Fitting a nanobody to a putative xylanase/chitin deacetylase

A protein surface that mixes charges, nonpolar side chains and exposed backbone poses a chemical problem: a binder must cover the greasy parts while replacing the hydrogen bonds that buried polar groups lose to water. Our site is such a surface, on a putative xylanase/chitin deacetylase from Bacteroidota.

Target sequence: MRNYLIKSPWWLRAIYPNLTWEIPAMDKVVYLTFDDGPTPEITNWVIEQLAKHQALGTFFLIGKNVADNPSVYQQLKDAGHSIGNHTSNHLNGWKHTTKDYLENVKACQDLLADTKLFRPPYGRIKKSQAKALKQDYNIIMWDILSGDFDTSIDGERCYQNVVKHIQPGSIIVFHDSVKAWPRLQIALPKTLEYLKEKGFRMEAL

Starting nanobody: QVQLVESGGGLVQPGRSLRLSCAASGYTISSRIAAWYRQAPGKQRELVASIMLKGSTNYADSVKGRFTISRDNGKNTVYLQMNSLKPEDTAVYYCNVYSDDYWGQGTQVTVSS

A model of the two together, with the target as the first chain:
């Protein structure tokens, strides 16, 4: 059994009804999101791919990576993409106290421009953590997970995971990370071309 | 407890304008992804307009060009400016801060000749 779901099912949303899984929309619009950056070379390449298709994205950044790569972070901002908080050290919320989790989120926030977007690493957050964070953040989950982090599948499979489930308002997850690169480099350009062909706008959150 | 309060509805003649307001108690609405929905009698609730954190907006085709969603951070309020109202716009209007938990109570808009 794979340990992740491609399409977020109704029962998962029912457990976390106060989190954002998709954006209701009448128009053909989707929200491409990228977790775990900024990553030198890879994040720069993603910025170029999005620009090539007149698309904007949302990047959920790890605070440690922001501290290590401030110029790439600045390039994300200059390109007009949205920035979200992804904790400073990519913490699994189920394995940390609420106090420690919130301190790590704050450490990341201190490195970022004023953002109101947060995504829990692994999608794992305790209800107490979510209650505290929703005071100041839109907690962003997803509709579609590409699986680009999964070394057991190829980029074509990641592309198919995405396009088979796209709807107006979908929030779609990729990772601009070293681990995801072998699949991302194939899946992202194909997804962008598919979305353009189908008349979708690709906007930031 | 978080509440959303819609106001500004009323009875108006076709072609006139109304401005709806959505105010929140218990949290900051101006930092949220927000939307307006409407529900006519016997119909399902439908999205009318939405506004993202960076100000990008989406509109239903039936209201595009006539309605404008906006945000005032200083007043913790989201607005829907409704111009050139038509009888088909008659509905209860609800705001939502993009969470299933936070629906307003609604405000009635009635457009009749």
């Amino acid at each position: 059994m794979r340990n992740y779901l491609i399409k977020s099912p109704w029962w998962l949303r029912a457990i976390y009804p106060n989190l954002t899984w998709e954006i209701p929309a009448m128009d053909k619009v989707v929200y491409l999101t990228f977790d775990d950056g900024p990553t030198p070379e890879i994040t720069n390449w993603v910025i170029e791919q999005l620009a090539k298709h007149q698309a904007l994205g949302t990047f959920f950044l790890i605070g440690k990576n922001v501290a290590d790569n401030p110029s790439v972070y600045q390039q994300l901002k200059d390109a007009g993409h949205s920035i979200g908080n992804h904790t400073s050290n990519h913490l699994n919320g189920w394995k940390h106290t609420t106090k420690d989790y919130l301190e790590n989120v704050k450490a990341c926030q201190d490195l970022l421009a004023d953002t109101k977007l947060f995504r829990p690493p692994y999608g794992r957050i305790k209800k107490s953590q979510a209650k505290a964070l929703k005071q100041d953040y839109n907690i962003i989950m997803w509709d579609i997970l590409s699986g680009d982090f999964d070394t057991s599948i190829d980029g074509e499979r990641c592309y198919q995971n995405v396009v088979k489930h796209i709807q107006p308002g979908s929030i779609i997850v990729f990772h601009d990370s070293v681990k995801a690169w072998p699949r991302l480099q194939i899946a992202l350009p194909k997804t962008l071309e598919y979305l353009k062909e189908k008349g979708f706008r690709m906007e930031a959150l | 407890q978080v509440q959303l309060v819609e106001s500004g509805g009323g009875l108006v003649q076709p072609g006139r304008s109304l401005r709806l307001s959505c105010a929140a108690s218990g949290y900051t609405i101006s930092s949220r992804i927000a939307a307006w929905y409407r529900q006519a009698p016997g119909k399902q609730r439908e999205l009318v307009a939405s506004i993202m954190l960076k100000g990008s907006t989406n509109y239903a085709d039936s209201v595009k060009g006539r309605f404008t969603i906006s945000r005032d951070n200083g007043k913790n309020t989201v607005y829907l400016q409704m111009n050139s109202l038509k009888p088909e716009d008659t509905a209860v209007y609800y705001c939502n801060v993009y969470s299933d938990d936070y629906w307003g109570q609604g405000t009635q808009v009635t457009v009749s000749s």

Numbering runs sequentially along each chain, without an antibody scheme. A script makes each variant by applying swaps to the parent sequence, the best design so far. All structures and binding effects here come from computation rather than experiment.

We begin with S31D in CDR1, the first binding loop, which gives a large predicted gain. The starting nanobody cannot be placed reliably on the target. With the swap, D31 lies against target K116 and forms a salt bridge with it, while its backbone hydrogen bonds to target N138. Pairing opposite charges plausibly anchors the loop. This variant becomes the parent sequence.

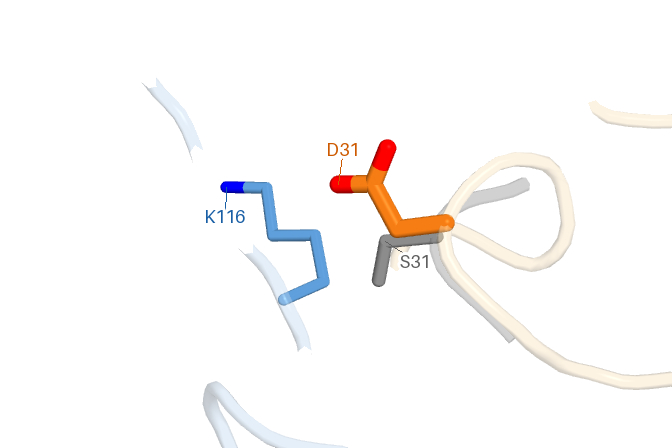
S31D is shown beside target K116, with the old side chain gray, the new one orange and the target residue blue. Throughout, dashed lines are the polar contacts of just the one model drawn; the text counts only contacts that most of the models share.

With Y98L in CDR3, the modelled interaction gets weaker. Tyrosine covers target I23 and P24, whereas the smaller leucine reaches only P24. Binder S50 gains a hydrogen bond to the backbone of that proline, but contacts elsewhere with target N138, E203 and R201 disappear. Reduced nonpolar cover and a shifted fit may both contribute. Y98 stays.

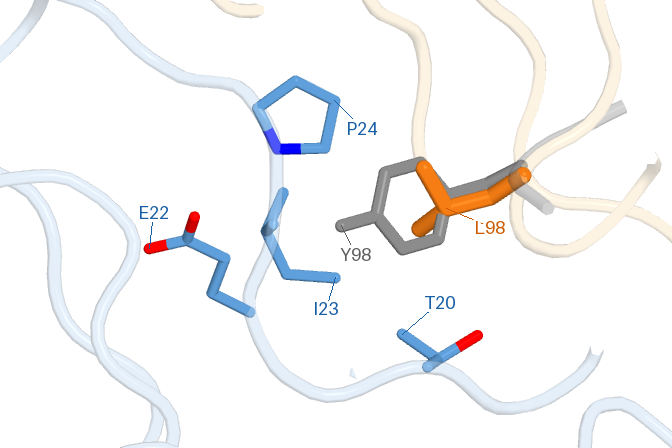
Y98L is shown with target T20, E22, I23 and P24.

D31E+R32L+I33W+S56Y, spanning CDR1 and CDR2, is predicted to bind far worse. In the parent sequence, D31 makes its salt bridge, R32 hydrogen bonds to the backbone of target K134, Q135 and Y137, I33 rests on target I23 and N138, and S56 hydrogen bonds to target E203. The variant has no dependable bound structure to compare. Two added aromatic side chains could crowd the interface, but no single swap can be blamed, and none is kept.

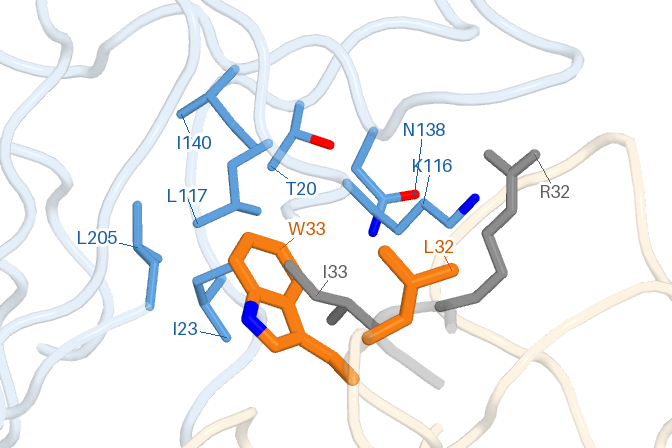
I33W and R32L are shown with target residues including I23, K116 and N138.

I33K alone, in CDR1, brings a large predicted loss and is discarded. Isoleucine supplies a branched hydrocarbon against target I23 and N138, along with a backbone hydrogen bond to N138. With lysine, the nanobody's placement becomes uncertain. A reasonable inference is that this spot tolerates charge poorly, since stripping water from an ammonium group is costly without an acidic partner.

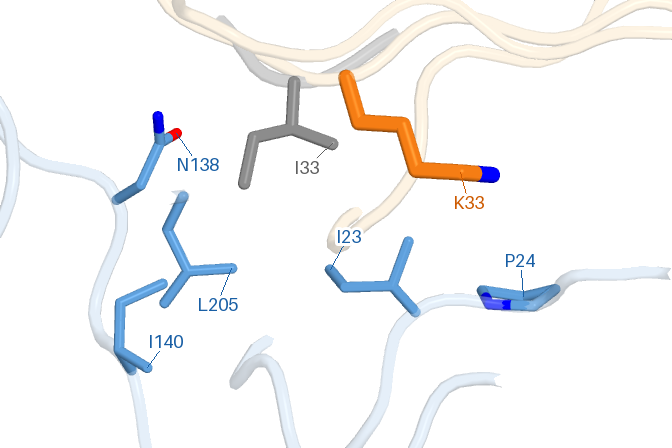
I33K is shown among target I23, P24, N138, I140 and L205.

The combination I33F+M52F+S56T+N58T, in CDR1 and CDR2, is predicted to diminish binding sharply. Before the swaps, binder M52 nestles against target I23, Y31 and L205, and binder N58 touches target A25 and hydrogen bonds to target Y31 and R201. Afterwards, no trustworthy complex emerges. Because binder I33 and M52 both touch target I23, two rigid rings might compete for room, although the four swaps cannot be separated. The parent sequence stands.

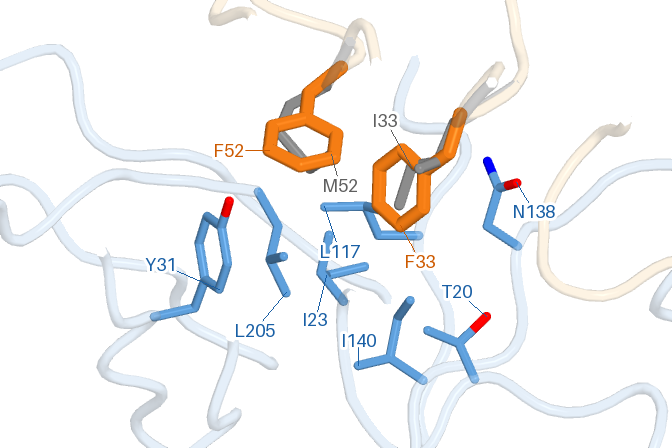
I33F and M52F are shown with target residues including I23, Y31, N138 and L205.

For K54S in CDR2, the predicted effect is positive. Lysine leans on target S82 and A204. Serine keeps the A204 contact and hydrogen bonds to that residue's backbone, while its own backbone pairs with that of target L205. A small side chain seems to let the loop settle against the end of the target chain. Meanwhile, binder D100 gains a salt bridge with target K134, and binder D101 loses a hydrogen bond to target N18. K54S joins S31D in the parent sequence.

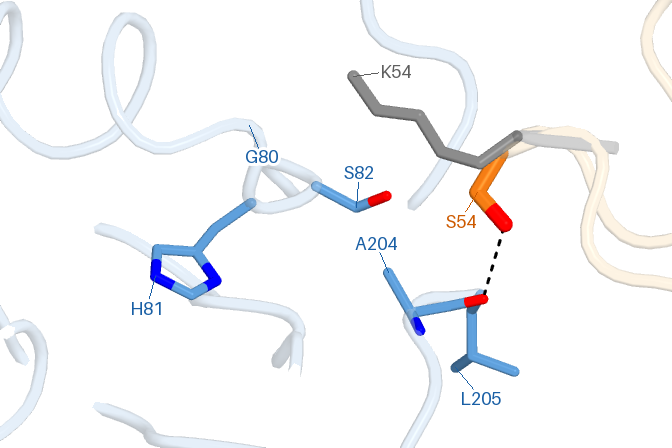
K54S is shown near target S82, A204 and L205.

N58T in CDR2 leaves predicted binding about the same. Asparagine's hydrogen bonds to target Y31 and R201 give way to threonine's contact with target A25, which binder L47 stops touching. Hydrogen bonds can be worth little overall when water offers similar ones, which may explain the even trade. The swap is not adopted.

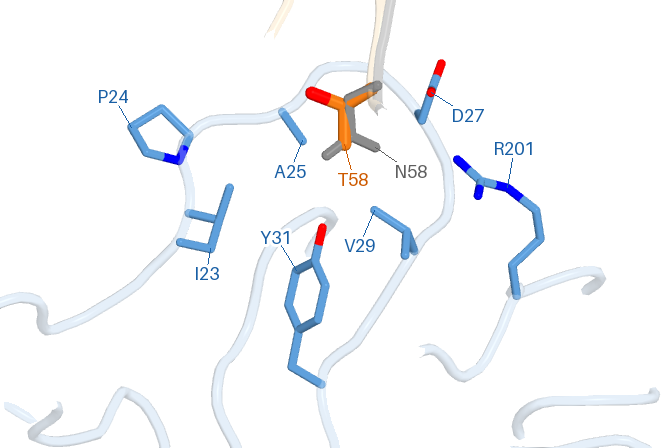
N58T is shown near target A25, Y31 and R201.

The predicted effect of D100H in CDR3 is neutral. Aspartate forms a salt bridge with target K134, while histidine simply rests against that lysine. This suggests that the charge pair is worth little more than the packing that replaces it. The parent sequence retains D100.

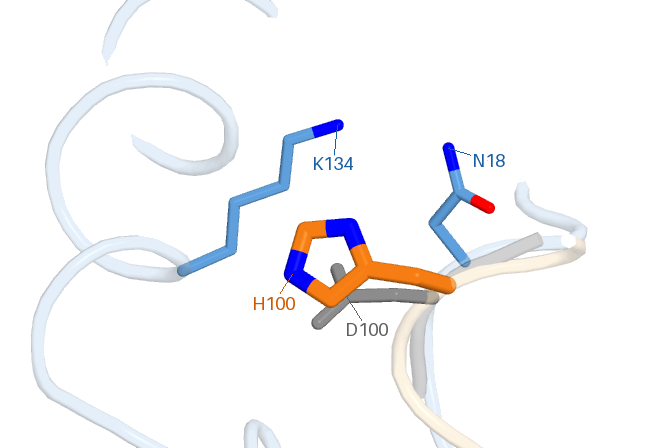
D100H is shown with target N18 and K134.

With N58I, back in CDR2, the modelled interaction holds steady. Isoleucine cannot make asparagine's hydrogen bonds, but it meets the nonpolar target residues A25 and V29, and binder L47 again loses A25. As with threonine, modest packing appears to offset the missing polar contacts. N58 remains.

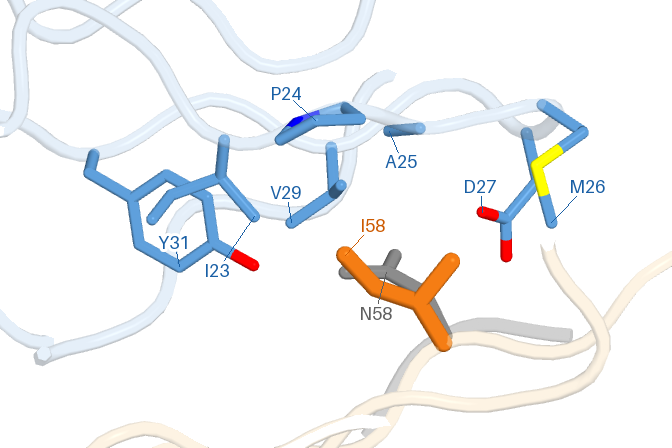
N58I is shown near target A25, V29 and Y31.

S99D in CDR3 makes little predicted difference. Serine only grazes target N18, L19, T20 and N138. Aspartate sits against target N18 and forms a salt bridge with target K134, but binder D100 loses its own bridge to that lysine while gaining a backbone hydrogen bond to N18. The charge pair has effectively moved one residue along, probably for no net benefit. The swap is set aside.

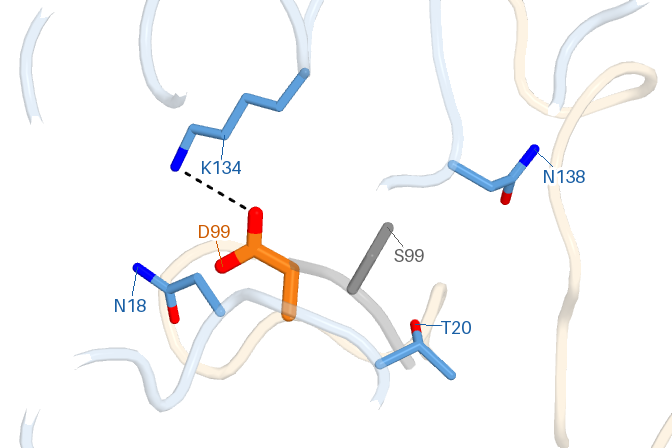
S99D is shown with target N18, T20, K134 and N138.

D31L in CDR1 makes the modelled interaction much weaker. Leucine still touches target K116 and also reaches target D136, but the salt bridge and the backbone hydrogen bond to target N138 are gone. Binder I33 loses both its packing and its backbone hydrogen bond with N138 too. Aspartate thus appears to position a whole stretch of loop, a job that leucine's packing does not do. D31 is retained.

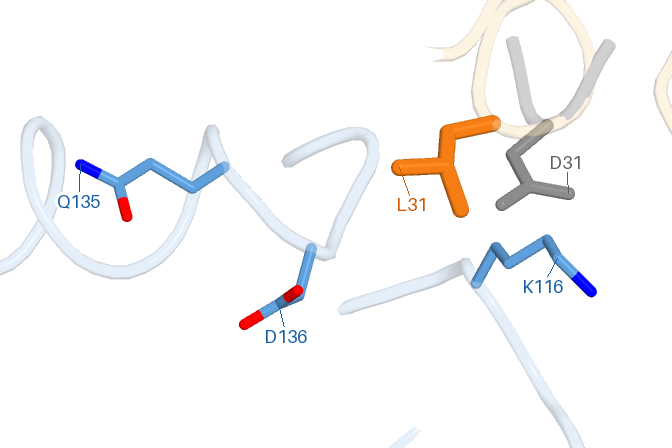
D31L is shown with target K116, Q135 and D136.

For N58Y in CDR2, the predicted effect is strongly negative. Tyrosine gives up the hydrogen bonds to target Y31 and R201, lies along target A25, M26 and D27, and hydrogen bonds to the M26 backbone. Binder L47 loses target A25. These contacts do not explain the result, since threonine and isoleucine incur the same losses harmlessly. The ring's bulk is one possible cause. The parent sequence is unchanged.

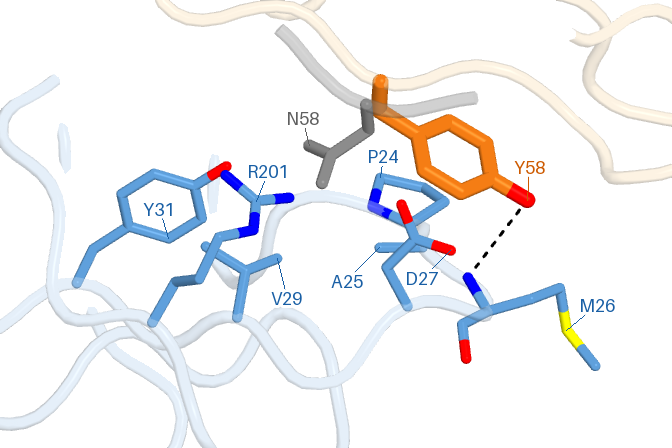
N58Y is shown near target A25, M26, D27, Y31 and R201.

A large predicted loss follows S54W, also in CDR2. Serine lies close enough to hydrogen bond with the backbone of target A204 and L205, whereas the tryptophan variant finds no convincing placement. Serine fares best here, flexible lysine less well and bulky tryptophan worst, an order consistent with limited space. S54 stays.

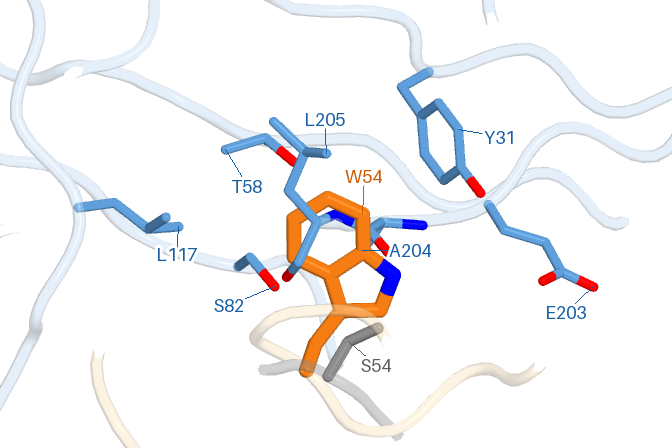
S54W is laid onto the parent sequence's pose, near target S82, E203, A204 and L205.

S99Q in CDR3 is predicted to bind about as well as the parent sequence. Where serine hardly reaches the surface, glutamine contacts target N18, L19, N138 and I139, hydrogen bonding to target T20 and the I139 backbone. The cost of dehydrating and immobilizing a longer polar side chain may cancel these additions. The swap is not carried forward.

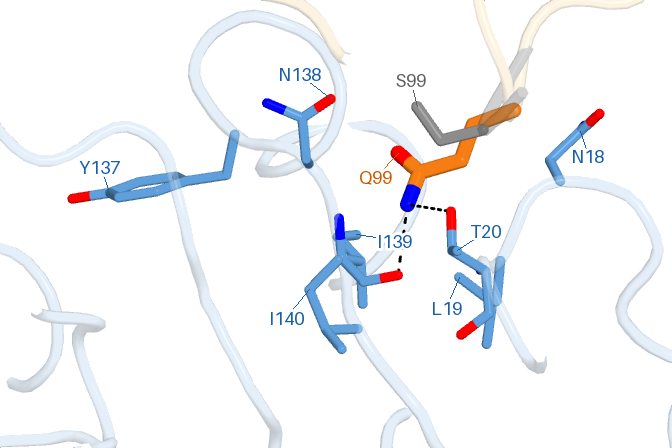
S99Q is shown near target N18, L19, T20, N138 and I139.

S30T+R32F+Y98L+D100H, across CDR1 and CDR3, is predicted to boost binding, and all four swaps are kept. Binder position 30 makes no lasting target contact before or after. At position 32, arginine's hydrogen bonds to the target backbone give way to a phenyl ring lying on target D136, Y137 and N138. L98 keeps contact with target P24 but loses tyrosine's hydrogen bond to its backbone and the contact with target I23. H100 exchanges the salt bridge with target K134 for packing and a hydrogen bond to that lysine's backbone.

Y98L alone is a predicted loss in an earlier parent sequence, and D100H alone is neutral, so it is tempting to credit the new ring. However, no variant isolates R32F or S30T, and the swaps may depend on each other. The gain belongs to the set.

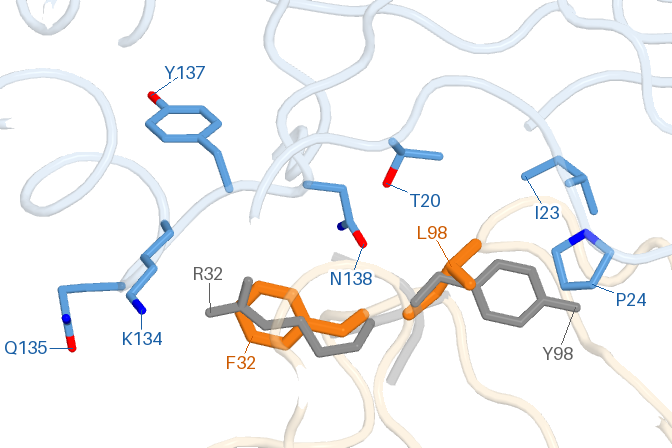
R32F and Y98L are shown with target residues including I23, P24, Y137 and N138.

The best design overall is therefore S30T+S31D+R32F+K54S+Y98L+D100H. It has a confidently modelled interface and is predicted to bind far better than the starting nanobody.

Final sequence: QVQLVESGGGLVQPGRSLRLSCAASGYTITDFIAAWYRQAPGKQRELVASIMLSGSTNYADSVKGRFTISRDNGKNTVYLQMNSLKPEDTAVYYCNVLSHDYWGQGTQVTVSS

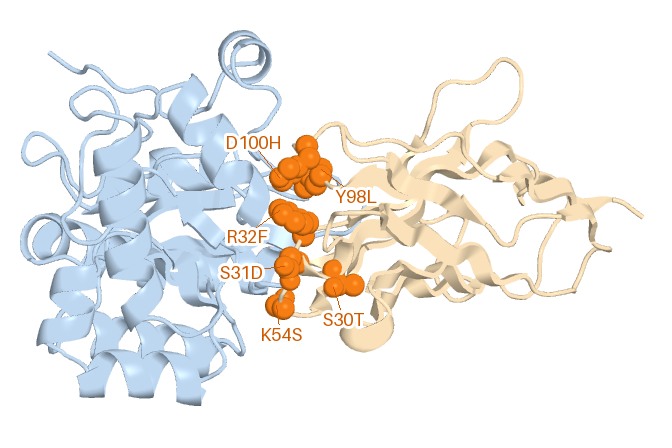
The whole final complex is shown with the target pale blue, the binder pale orange and the side chains that differ from the start as orange spheres.

What does this target want from a binder? The predictions most clearly favor aspartate at binder position 31, facing target K116, with the CDR1 backbone bonded to target N138. They also favor a small residue such as serine at 54, against target A204 and L205. Nonpolar packing comes from binder I33, M52 and L53, and framework residues add contacts, L47 with target P24 and A25 and K64 with target D27. Phenylalanine at 32 is favored as part of its combination.

Binder position 58 accepts modestly sized side chains, polar or nonpolar, while 99 and 100 tolerate the polar alternatives tried. The predictions argue against replacing the acid at 31 with a hydrocarbon, putting lysine at 33, trimming Y98 to leucine on its own, or placing large aromatic side chains at 54 or 58.